Student: The target is cytochrome c from Rhodocyclales: MKKKLAHLALAAVLAGSAFTASGAVDEDFMRNVEDTFKSADSAIGLKDAKTATADARELEKMFKEVVDHYVKKGDAEEGVKLSEKSIALSTKIVTTVAANDFDSAAAASAELGRACKTCHNVYKQD

The starting nanobody, numbered sequentially along its chain, is: QVQLVETGGGLVQPGGSLRLSCTASGFTDPIPFATWYRQAPGKQRELVAVILIDDDSTNYTDSVRGRFTISRDNTKNMVYLQMNSLKPEDTAVYYCNVNADDSWGQGTQVTVSS

A model of the two together, with the target as the first chain:
Amino acid sequence: MKKKLAHLALAAVLAGSAFTASGAVDEDFMRNVEDTFKSADSAIGLKDAKTATADARELEKMFKEVVDHYVKKGDAEEGVKLSEKSIALSTKIVTTVAANDFDSAAAASAELGRACKTCHNVYKQD
Amino acid sequence: QVQLVETGGGLVQPGGSLRLSCTASGFTDPIPFATWYRQAPGKQRELVAVILIDDDSTNYTDSVRGRFTISRDNTKNMVYLQMNSLKPEDTAVYYCNVNADDSWGQGTQVTVSS
């Protein structure tokens, strides 16, 4: 007598939300960039090194996604250059805050604000 | 004053490989990223590849993804572009840039011709 063994494979697919960092560059993303910049700029003015550093690190990540957006678009050199400049300025905020040089951090933040405005305008031309 | 020197260009057959090097000097601040650009005759300069120095994350334009690899050597202040499976469309002068300033080297010519 051959008994058929029924294999019940209990595939418990734990739907752990793998939060994909898709980072689609849209209006909500750009608003979040602007809000994060305003937070960093305010923190620099208050000499809040912890907040300024955290926000500037977040800005670095956000502007990397903006670079990726314009790299994939393929004909947006202005957007690529502006987003690269924005990365460099965000990193300068991190390094100058670490050196307790809030005057230089404020100068970098002011330049970043101008680059953000210009980058936002290039984005809207899509 | 920032100075950039690109080397490693040349003439190569389609399907061939080249490795470009970029030497950067004159910096007083940490370099946050390194970027390769290229410019073909009569065309706009375009981005090729970016590396972020703090975590070595990379990004590439679609036309080179999977064929080109950007990398660096912390100990020598060097940035590289390994170019494999070269196509005639890759023919251009290649430039490196660090810290997104307007300092540019002379570039290095890459010519892919059968």
């Amino acid at each position: 007598m051959k008994k058929k063994l029924a294999h019940l494979a209990l595939a418990a697919v734990l739907a752990g939300s793998a939060f994909t960092a898709s980072g689609a560059v849209d209006e909500d993303f750009m608003r979040n960039v602007e809000d994060t910049f305003k937070s960093a700029d305010s923190a620099i003015g208050l000499k809040d090194a912890k907040t300024a550093t955290a926000d500037a690190r977040e800005l670095e990540k956000m502007f990397k996604e903006v670079v990726d957006h314009y790299v994939k678009k393929g004909d947006a050199e202005e957007g690529v250059k502006l987003s690269e400049k924005s990365i460099a300025l965000s990193t300068k905020i991190v390094t100058t805050v670490a050196a307790n040089d809030f005057d230089s951090a404020a100068a970098a933040s002011a330049e970043l604000g101008r680059a953000c405005k210009t980058c936002h305008n290039v984005y809207k031309q899509d | 004053q920032v100075q950039l020197v690109e080397t490693g260009g040349g003439l190569v057959q389609p399907g061939g490989s080249l490795r470009l090097s970029c030497t950067a000097s004159g910096f007083t601040d940490p370099i946050p990223f390194a970027t390769w650009y290229r410019q073909a005759p009569g065309k706009q300069r375009e981005l090729v590849a970016v590396i972020l120095i703090d975590d070595d994350s990379t990004n590439y334009t679609d036309s080179v993804r999977g064929r080109f690899t950007i990398s660096r050597d912390n100990t020598k202040n060097m940035v590289y572009l390994q170019m494999n499976s070269l196509k005639p469309e890759d023919t251009a002068v290649y430039y490196c840039n660090v810290n997104a300033d307007d300092s540019w080297g002379q570039g290095t010519q890459v010519t892919v011709s059968s």

Tutor: Every structure and outcome here is a computed prediction, not a measurement.

Student: What's the likely effect of P32K/N99Y/A100V, in the nanobody's CDR1 and CDR3?

Tutor: The starting design, our parent, has no reliable docking position, so the old residues have no identifiable partners. The likely effect is a loss in binding. The variant doesn't settle on the target either, leaving no contacts to explain the drop.

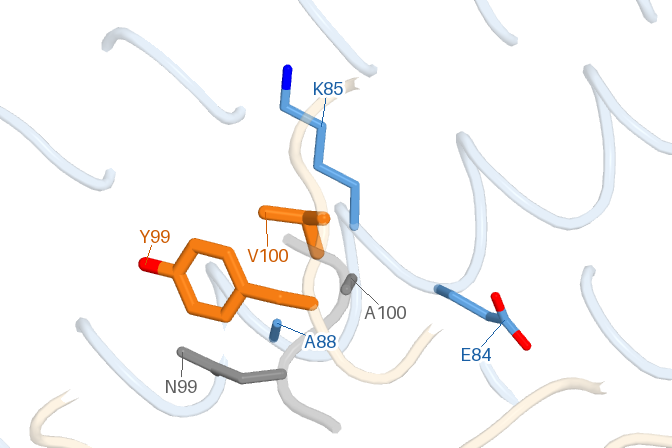
N99Y and A100V near target Glu84, Lys85 and Ala88, with old side chains gray, new ones orange and target residues blue. The close-ups each come from a single predicted structure, whose polar contacts are dashed; the description keeps to bonds found in a majority of the models.

Student: Say whether T35V/L52P, in CDR1 and CDR2, raises predicted binding.

Tutor: Neither old residue has a known contact. The pair lowers predicted binding, and placement stays uncertain. Valine removes a hydroxyl and proline constrains the backbone, but either could be responsible.

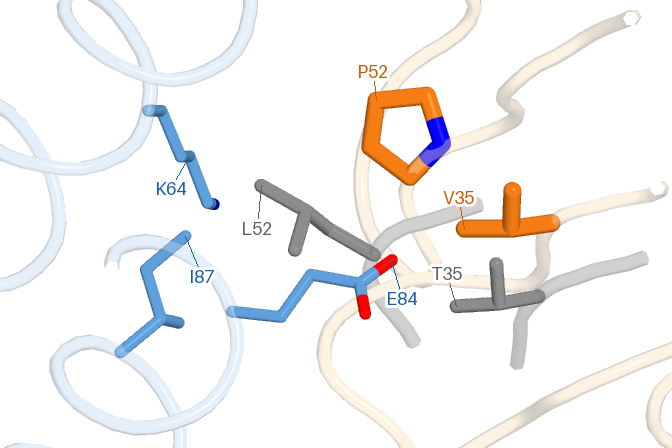
T35V and L52P with target Lys64, Glu84 and Ile87.

Student: What does P30V/F33Y/A100S do to binding in the model?

Tutor: These CDR1 and CDR3 positions also have no established partners. It weakens predicted binding. Two added hydroxyls and a less rigid CDR1 yield no dependable interface to interpret.

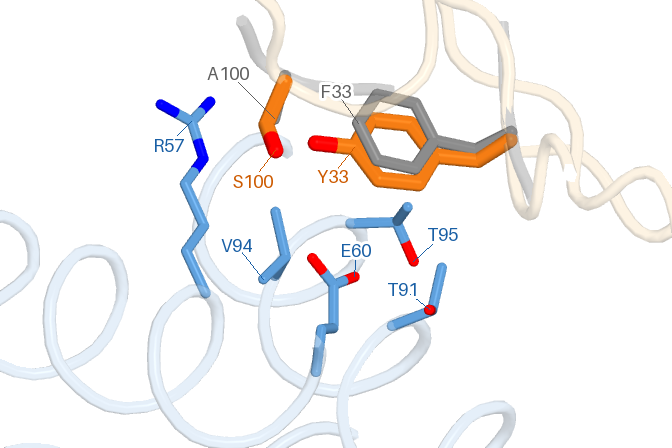
F33Y and A100S, with the old binder laid onto the new pose, near target Arg57, Glu60, Thr91, Val94 and Thr95.

Student: What's the likely effect of F33V/A100M, at two of those same unplaced positions?

Tutor: Likely a loss in binding. One hydrophobic side chain shrinks and another grows, but without a trustworthy complex the cause is unclear.

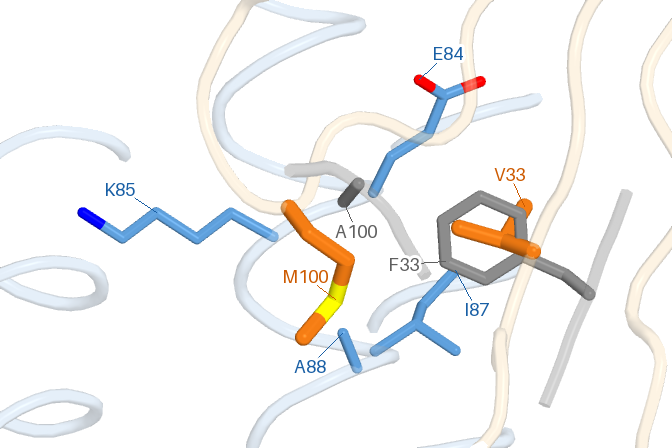
F33V and A100M with target Glu84, Lys85, Ile87 and Ala88.

Student: Say whether D101G, in CDR3, is expected to raise binding.

Tutor: The binder's Asp101 has no defined partner here. The mutation is expected to lower binding. It removes a charge and loosens the loop, and the nanobody still finds no convincing position.

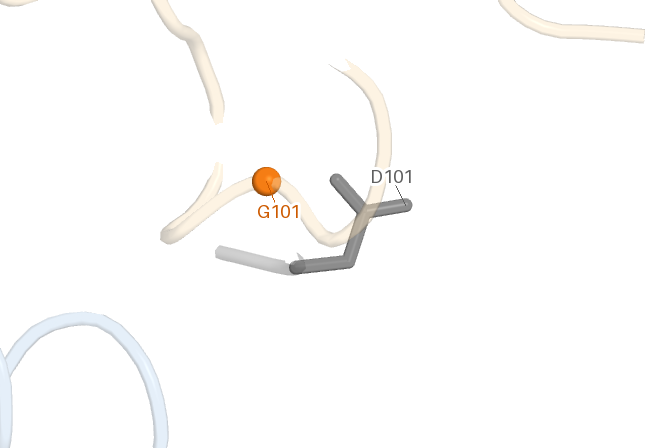
D101G, with no target residue close enough to be drawn.

Student: What does D29Y/V50L do to predicted binding?

Tutor: The old residues, in CDR1 and CDR2, again have no assignable contacts. It weakens binding in the prediction. The extra bulk brings no credible docking, and the starting design remains the parent.

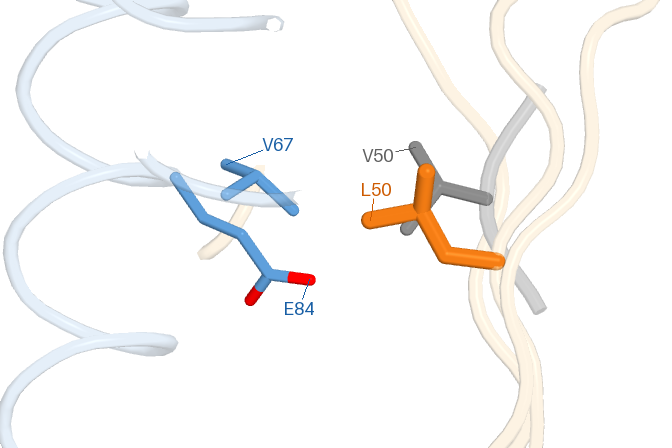
V50L with target Val67 and Glu84.

Student: What's the likely effect of P30I/L52Y/A100S, one mutation in each CDR?

Tutor: None of the three has a known partner in the parent. Likely no real change in binding, so the parent stays. Contacts do emerge, though. The binder's Ile30 rests on target Thr95, and its Tyr52 on target Lys64 and Ile87. Its Ser100 lies against target Glu84 and makes a backbone hydrogen bond to target Lys81. A describable interface need not mean a better prediction.

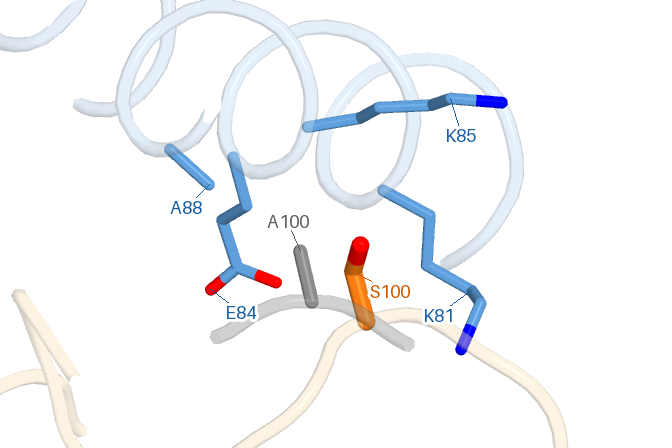
A100S with target Lys81, Glu84, Lys85 and Ala88.

Student: Say whether T35S/L52Y, replacing two residues without defined contacts, raises predicted binding.

Tutor: It does, by a large margin, and this becomes the parent. The binder's Ser35 hydrogen-bonds to Glu84 on the target's helical surface, while its Tyr52 lies against target Lys64. A small hydroxyl side chain can reach a carboxylate without crowding it, and an aromatic ring suits lysine's hydrocarbon stem. Both plausibly help, but neither is tested alone, and the previous step also had tyrosine without a gain.

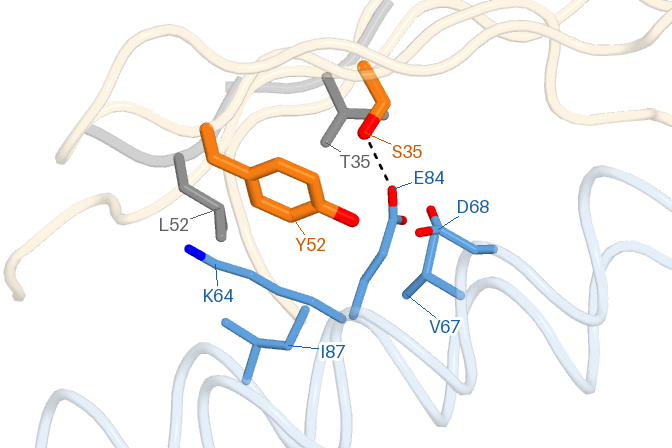
T35S and L52Y with target Lys64, Val67, Asp68, Glu84 and Ile87.

Student: What does F33K do to modelled binding?

Tutor: In the new parent, CDR1's Phe33 sits against target Glu84. Nothing notable follows; modelled binding holds steady and the parent stays. The nanobody docks differently, however, with its Lys33 forming a salt bridge to target Asp41. The lysine finds an acidic partner, but in an arrangement that seems no better.

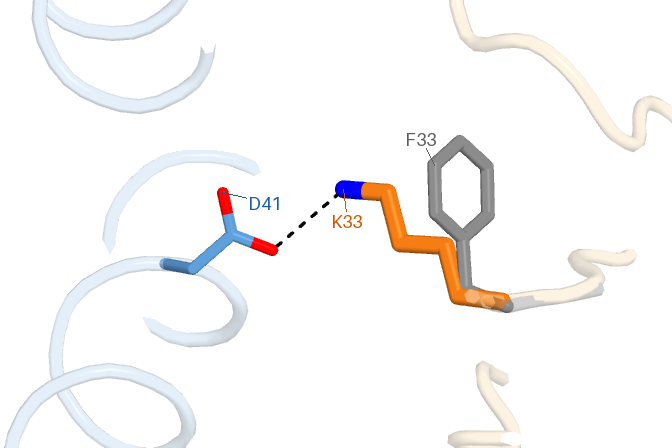
F33K and target Asp41, with the old binder laid onto the new pose.

Student: What's the likely effect of P32L/A100S?

Tutor: The binder's Pro32 nestles against target Ile87, Ala88 and Thr91, and its Ala100 against target Lys85. Likely a large loss in binding, with no reliable docking left. Leucine may be too bulky for that close approach to the helix, though the serine could contribute too.

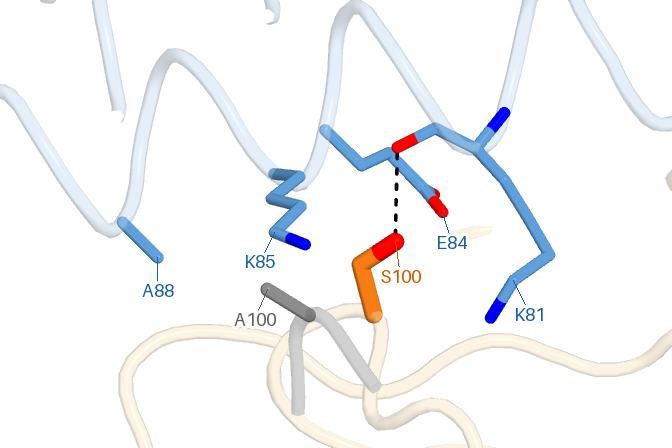
A100S with target Lys81, Glu84, Lys85 and Ala88.

Student: Say whether D101G raises predicted binding on this parent.

Tutor: Here the binder's Asp101 hydrogen-bonds through its backbone to target Lys81. The mutation does raise predicted binding, and it is carried forward. Gly101 only grazes that lysine, the binder's Trp104 loses its packing there, and its Arg45 loses a salt bridge to target Glu77. Those losses don't explain a gain; perhaps glycine lets CDR3 relax. The same mutation was unfavorable in the starting design, so its effect depends on the background.

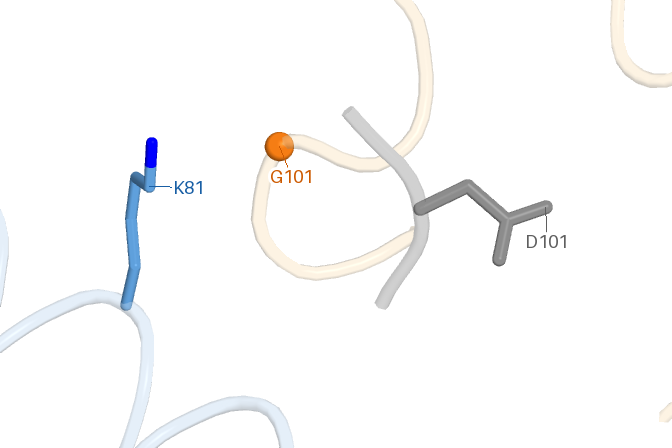
D101G and target Lys81, with the old binder laid onto the new pose.

Student: What does P30D/F33V/T58A do to predicted binding?

Tutor: The binder's Pro30 lies on target Thr91 and Thr95, and its Phe33 on target Glu84 and Ile87. Its Thr58, in CDR2, has no consistent partner. Predicted binding holds steady, so the parent stays.

Asp30 only brushes the two threonines, Val33 keeps just Glu84, and Ala58 still has no partner. Meanwhile the binder's Tyr37 packs against target Glu77, its Arg45 regains the salt bridge there, and its Val50 meets target Val67. The gains and losses may cancel.

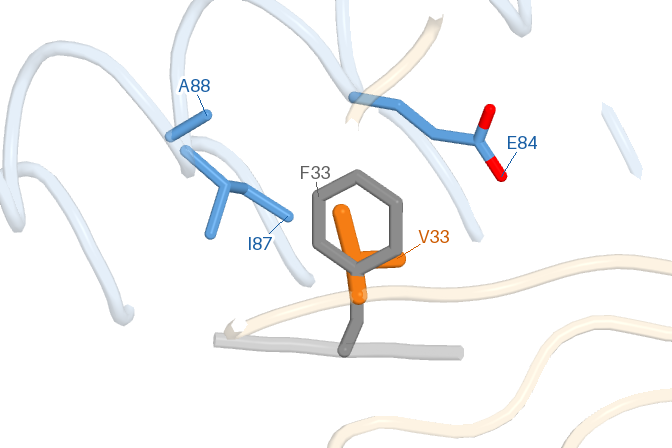
F33V with target Glu84, Ile87 and Ala88.

Student: What's the likely effect of P30D/P32A/F33V?

Tutor: The binder's Pro30 and Phe33 start with those same contacts, and its Pro32 touches target Ile87, Ala88 and Thr91. Likely a gain in binding, making this the parent.

Asp30 skims target Thr95, Ala32 sits on target Ala88 and Thr91, and Val33 on target Glu84. The binder's Asn99 now reaches target Ala88, and its Asp55 forms a salt bridge with target Lys64, although its Asp54 comes near the like-charged target Glu60. A trimmer CDR1 may let the other loops settle closer. Comparison with the previous step points toward P32A, but T58A differs too, so the credit is uncertain.

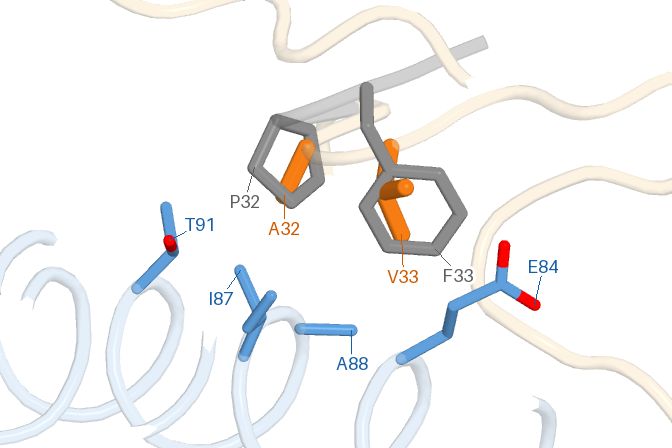
P32A and F33V with target Glu84, Ile87, Ala88 and Thr91.

Student: Say whether N97D is expected to raise binding.

Tutor: CDR3's Asn97 makes only glancing contact with target Lys81. Expected binding is flat, and the parent stays. Asp97 forms a salt bridge with that lysine but also sits near target Glu84, so repulsion may offset attraction. Other contacts shuffle: the binder's Tyr52 gains packing on target Val67 and a hydrogen bond to target Asp68, its Tyr37 trades target Lys81 for Glu77, and its Ala32 leaves target Ala88.

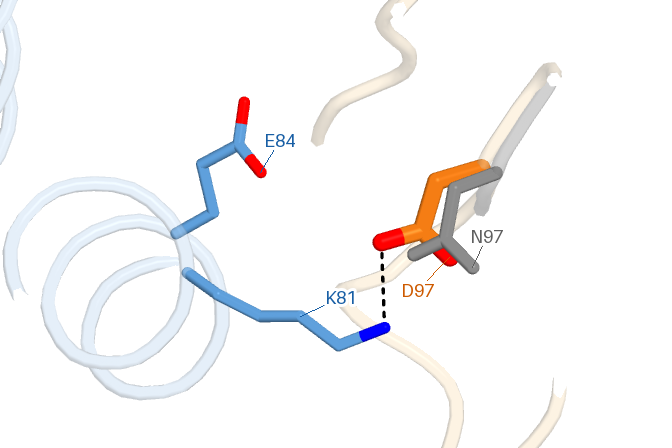
N97D with target Lys81 and Glu84.

Student: What does Y52D do to binding in the model?

Tutor: The binder's Tyr52 spans target Lys64 and Ile87. The mutation weakens predicted binding. The nanobody shifts to another arrangement, with Asp52 against target Ala88 instead of paired with the lysine. This single substitution suggests that the ring's broad packing surface is worth more here than a complementary charge.

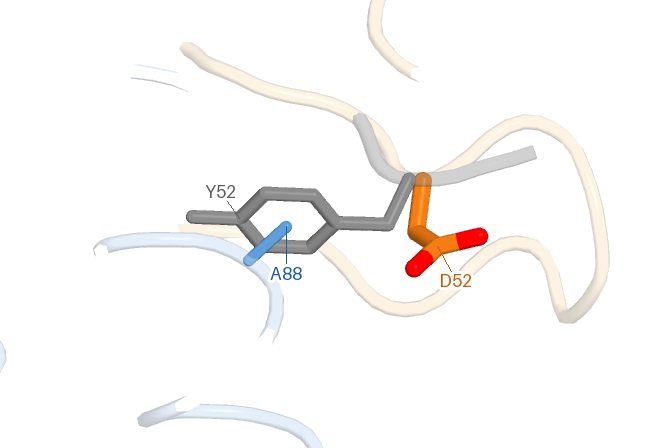
Y52D and target Ala88, with the old binder laid onto the new pose.

Student: What's the likely effect of V33G/S35L/V50I?

Tutor: The binder's Val33 rests on target Glu84, its Ser35 hydrogen-bonds to that glutamate, and its Val50 lightly touches both it and target Val67. Likely a large loss in binding, and the docking becomes unreliable. Glycine removes packing, leucine cannot make the hydroxyl's bond, and isoleucine adds bulk. All three disturb the surroundings of one target residue, so the blame can't be divided.

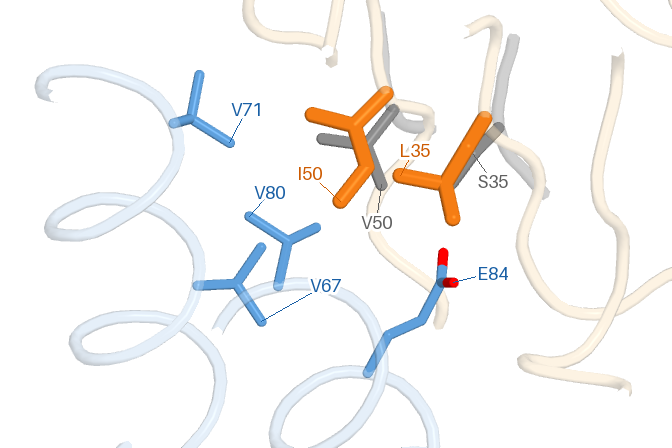
S35L and V50I with target Val67, Val71, Val80 and Glu84.

Student: Say whether V33K/Y52I/N99D raises predicted binding.

Tutor: In the parent, these three lie on target Glu84, on Lys64 and Ile87, and on Ala88, respectively. It doesn't; it lowers predicted binding sharply, leaving no dependable complex. Losing the ring while putting charges at two packing positions may be too much. Lysine at 33 was neutral earlier, in another docking arrangement, so it can't simply be named the cause.

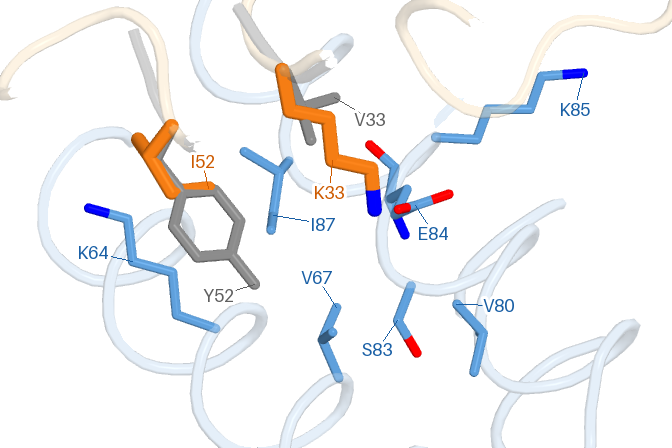
V33K and Y52I, with the variant laid onto the earlier design's pose, near target Lys64, Val67, Val80, Glu84 and Ile87.

Student: Which design is best overall?

Tutor: The one carrying P30D/P32A/F33V/T35S/L52Y/D101G. It has a confidently modelled interface and is predicted to bind far better than the start: QVQLVETGGGLVQPGGSLRLSCTASGFTDDIAVASWYRQAPGKQRELVAVIYIDDDSTNYTDSVRGRFTISRDNTKNMVYLQMNSLKPEDTAVYYCNVNAGDSWGQGTQVTVSS

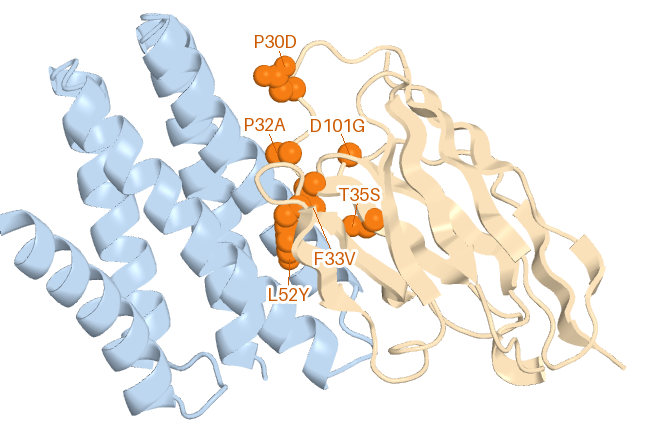
The final complex, with the target pale blue, the binder pale orange and side chains that differ from the start as orange spheres.

Student: What does this target want from a binder?

Tutor: The predictions favor a close fit to its helical surface around Lys64, Lys81, Glu84 and Ala88. Target Glu84 is central, taking hydrogen bonds from the binder's Ser35 and framework Tyr37, with Val33 and Ala100 packed beside it. That argues for a small hydroxyl side chain at binder position 35. An aromatic ring at 52 covers target Lys64 and Ile87, and a small residue at 32 fits against target Ala88 and Thr91, with the binder's Asn99 also on Ala88.

Glycine is favored at binder position 101 once this interface exists. In the final model its backbone hydrogen-bonds to target Lys81, against which the binder's Tyr37, Ala100 and Trp104 also pack. Around this core, the binder's Asp54 and Asp55 pair with target Lys64, and its Asp29 with target Lys92. Its Asn59 hydrogen-bonds to target Asp68, and its Leu47 covers target Val71 and Val80.

The predictions argue against giving up the ring at 52 and, less certainly because those mutations came in groups, against bulk at 32 or a hydrophobic residue at 35. They also give little reason to add a charge just for a salt bridge, since on this mixed surface a like charge can sit right beside the partner.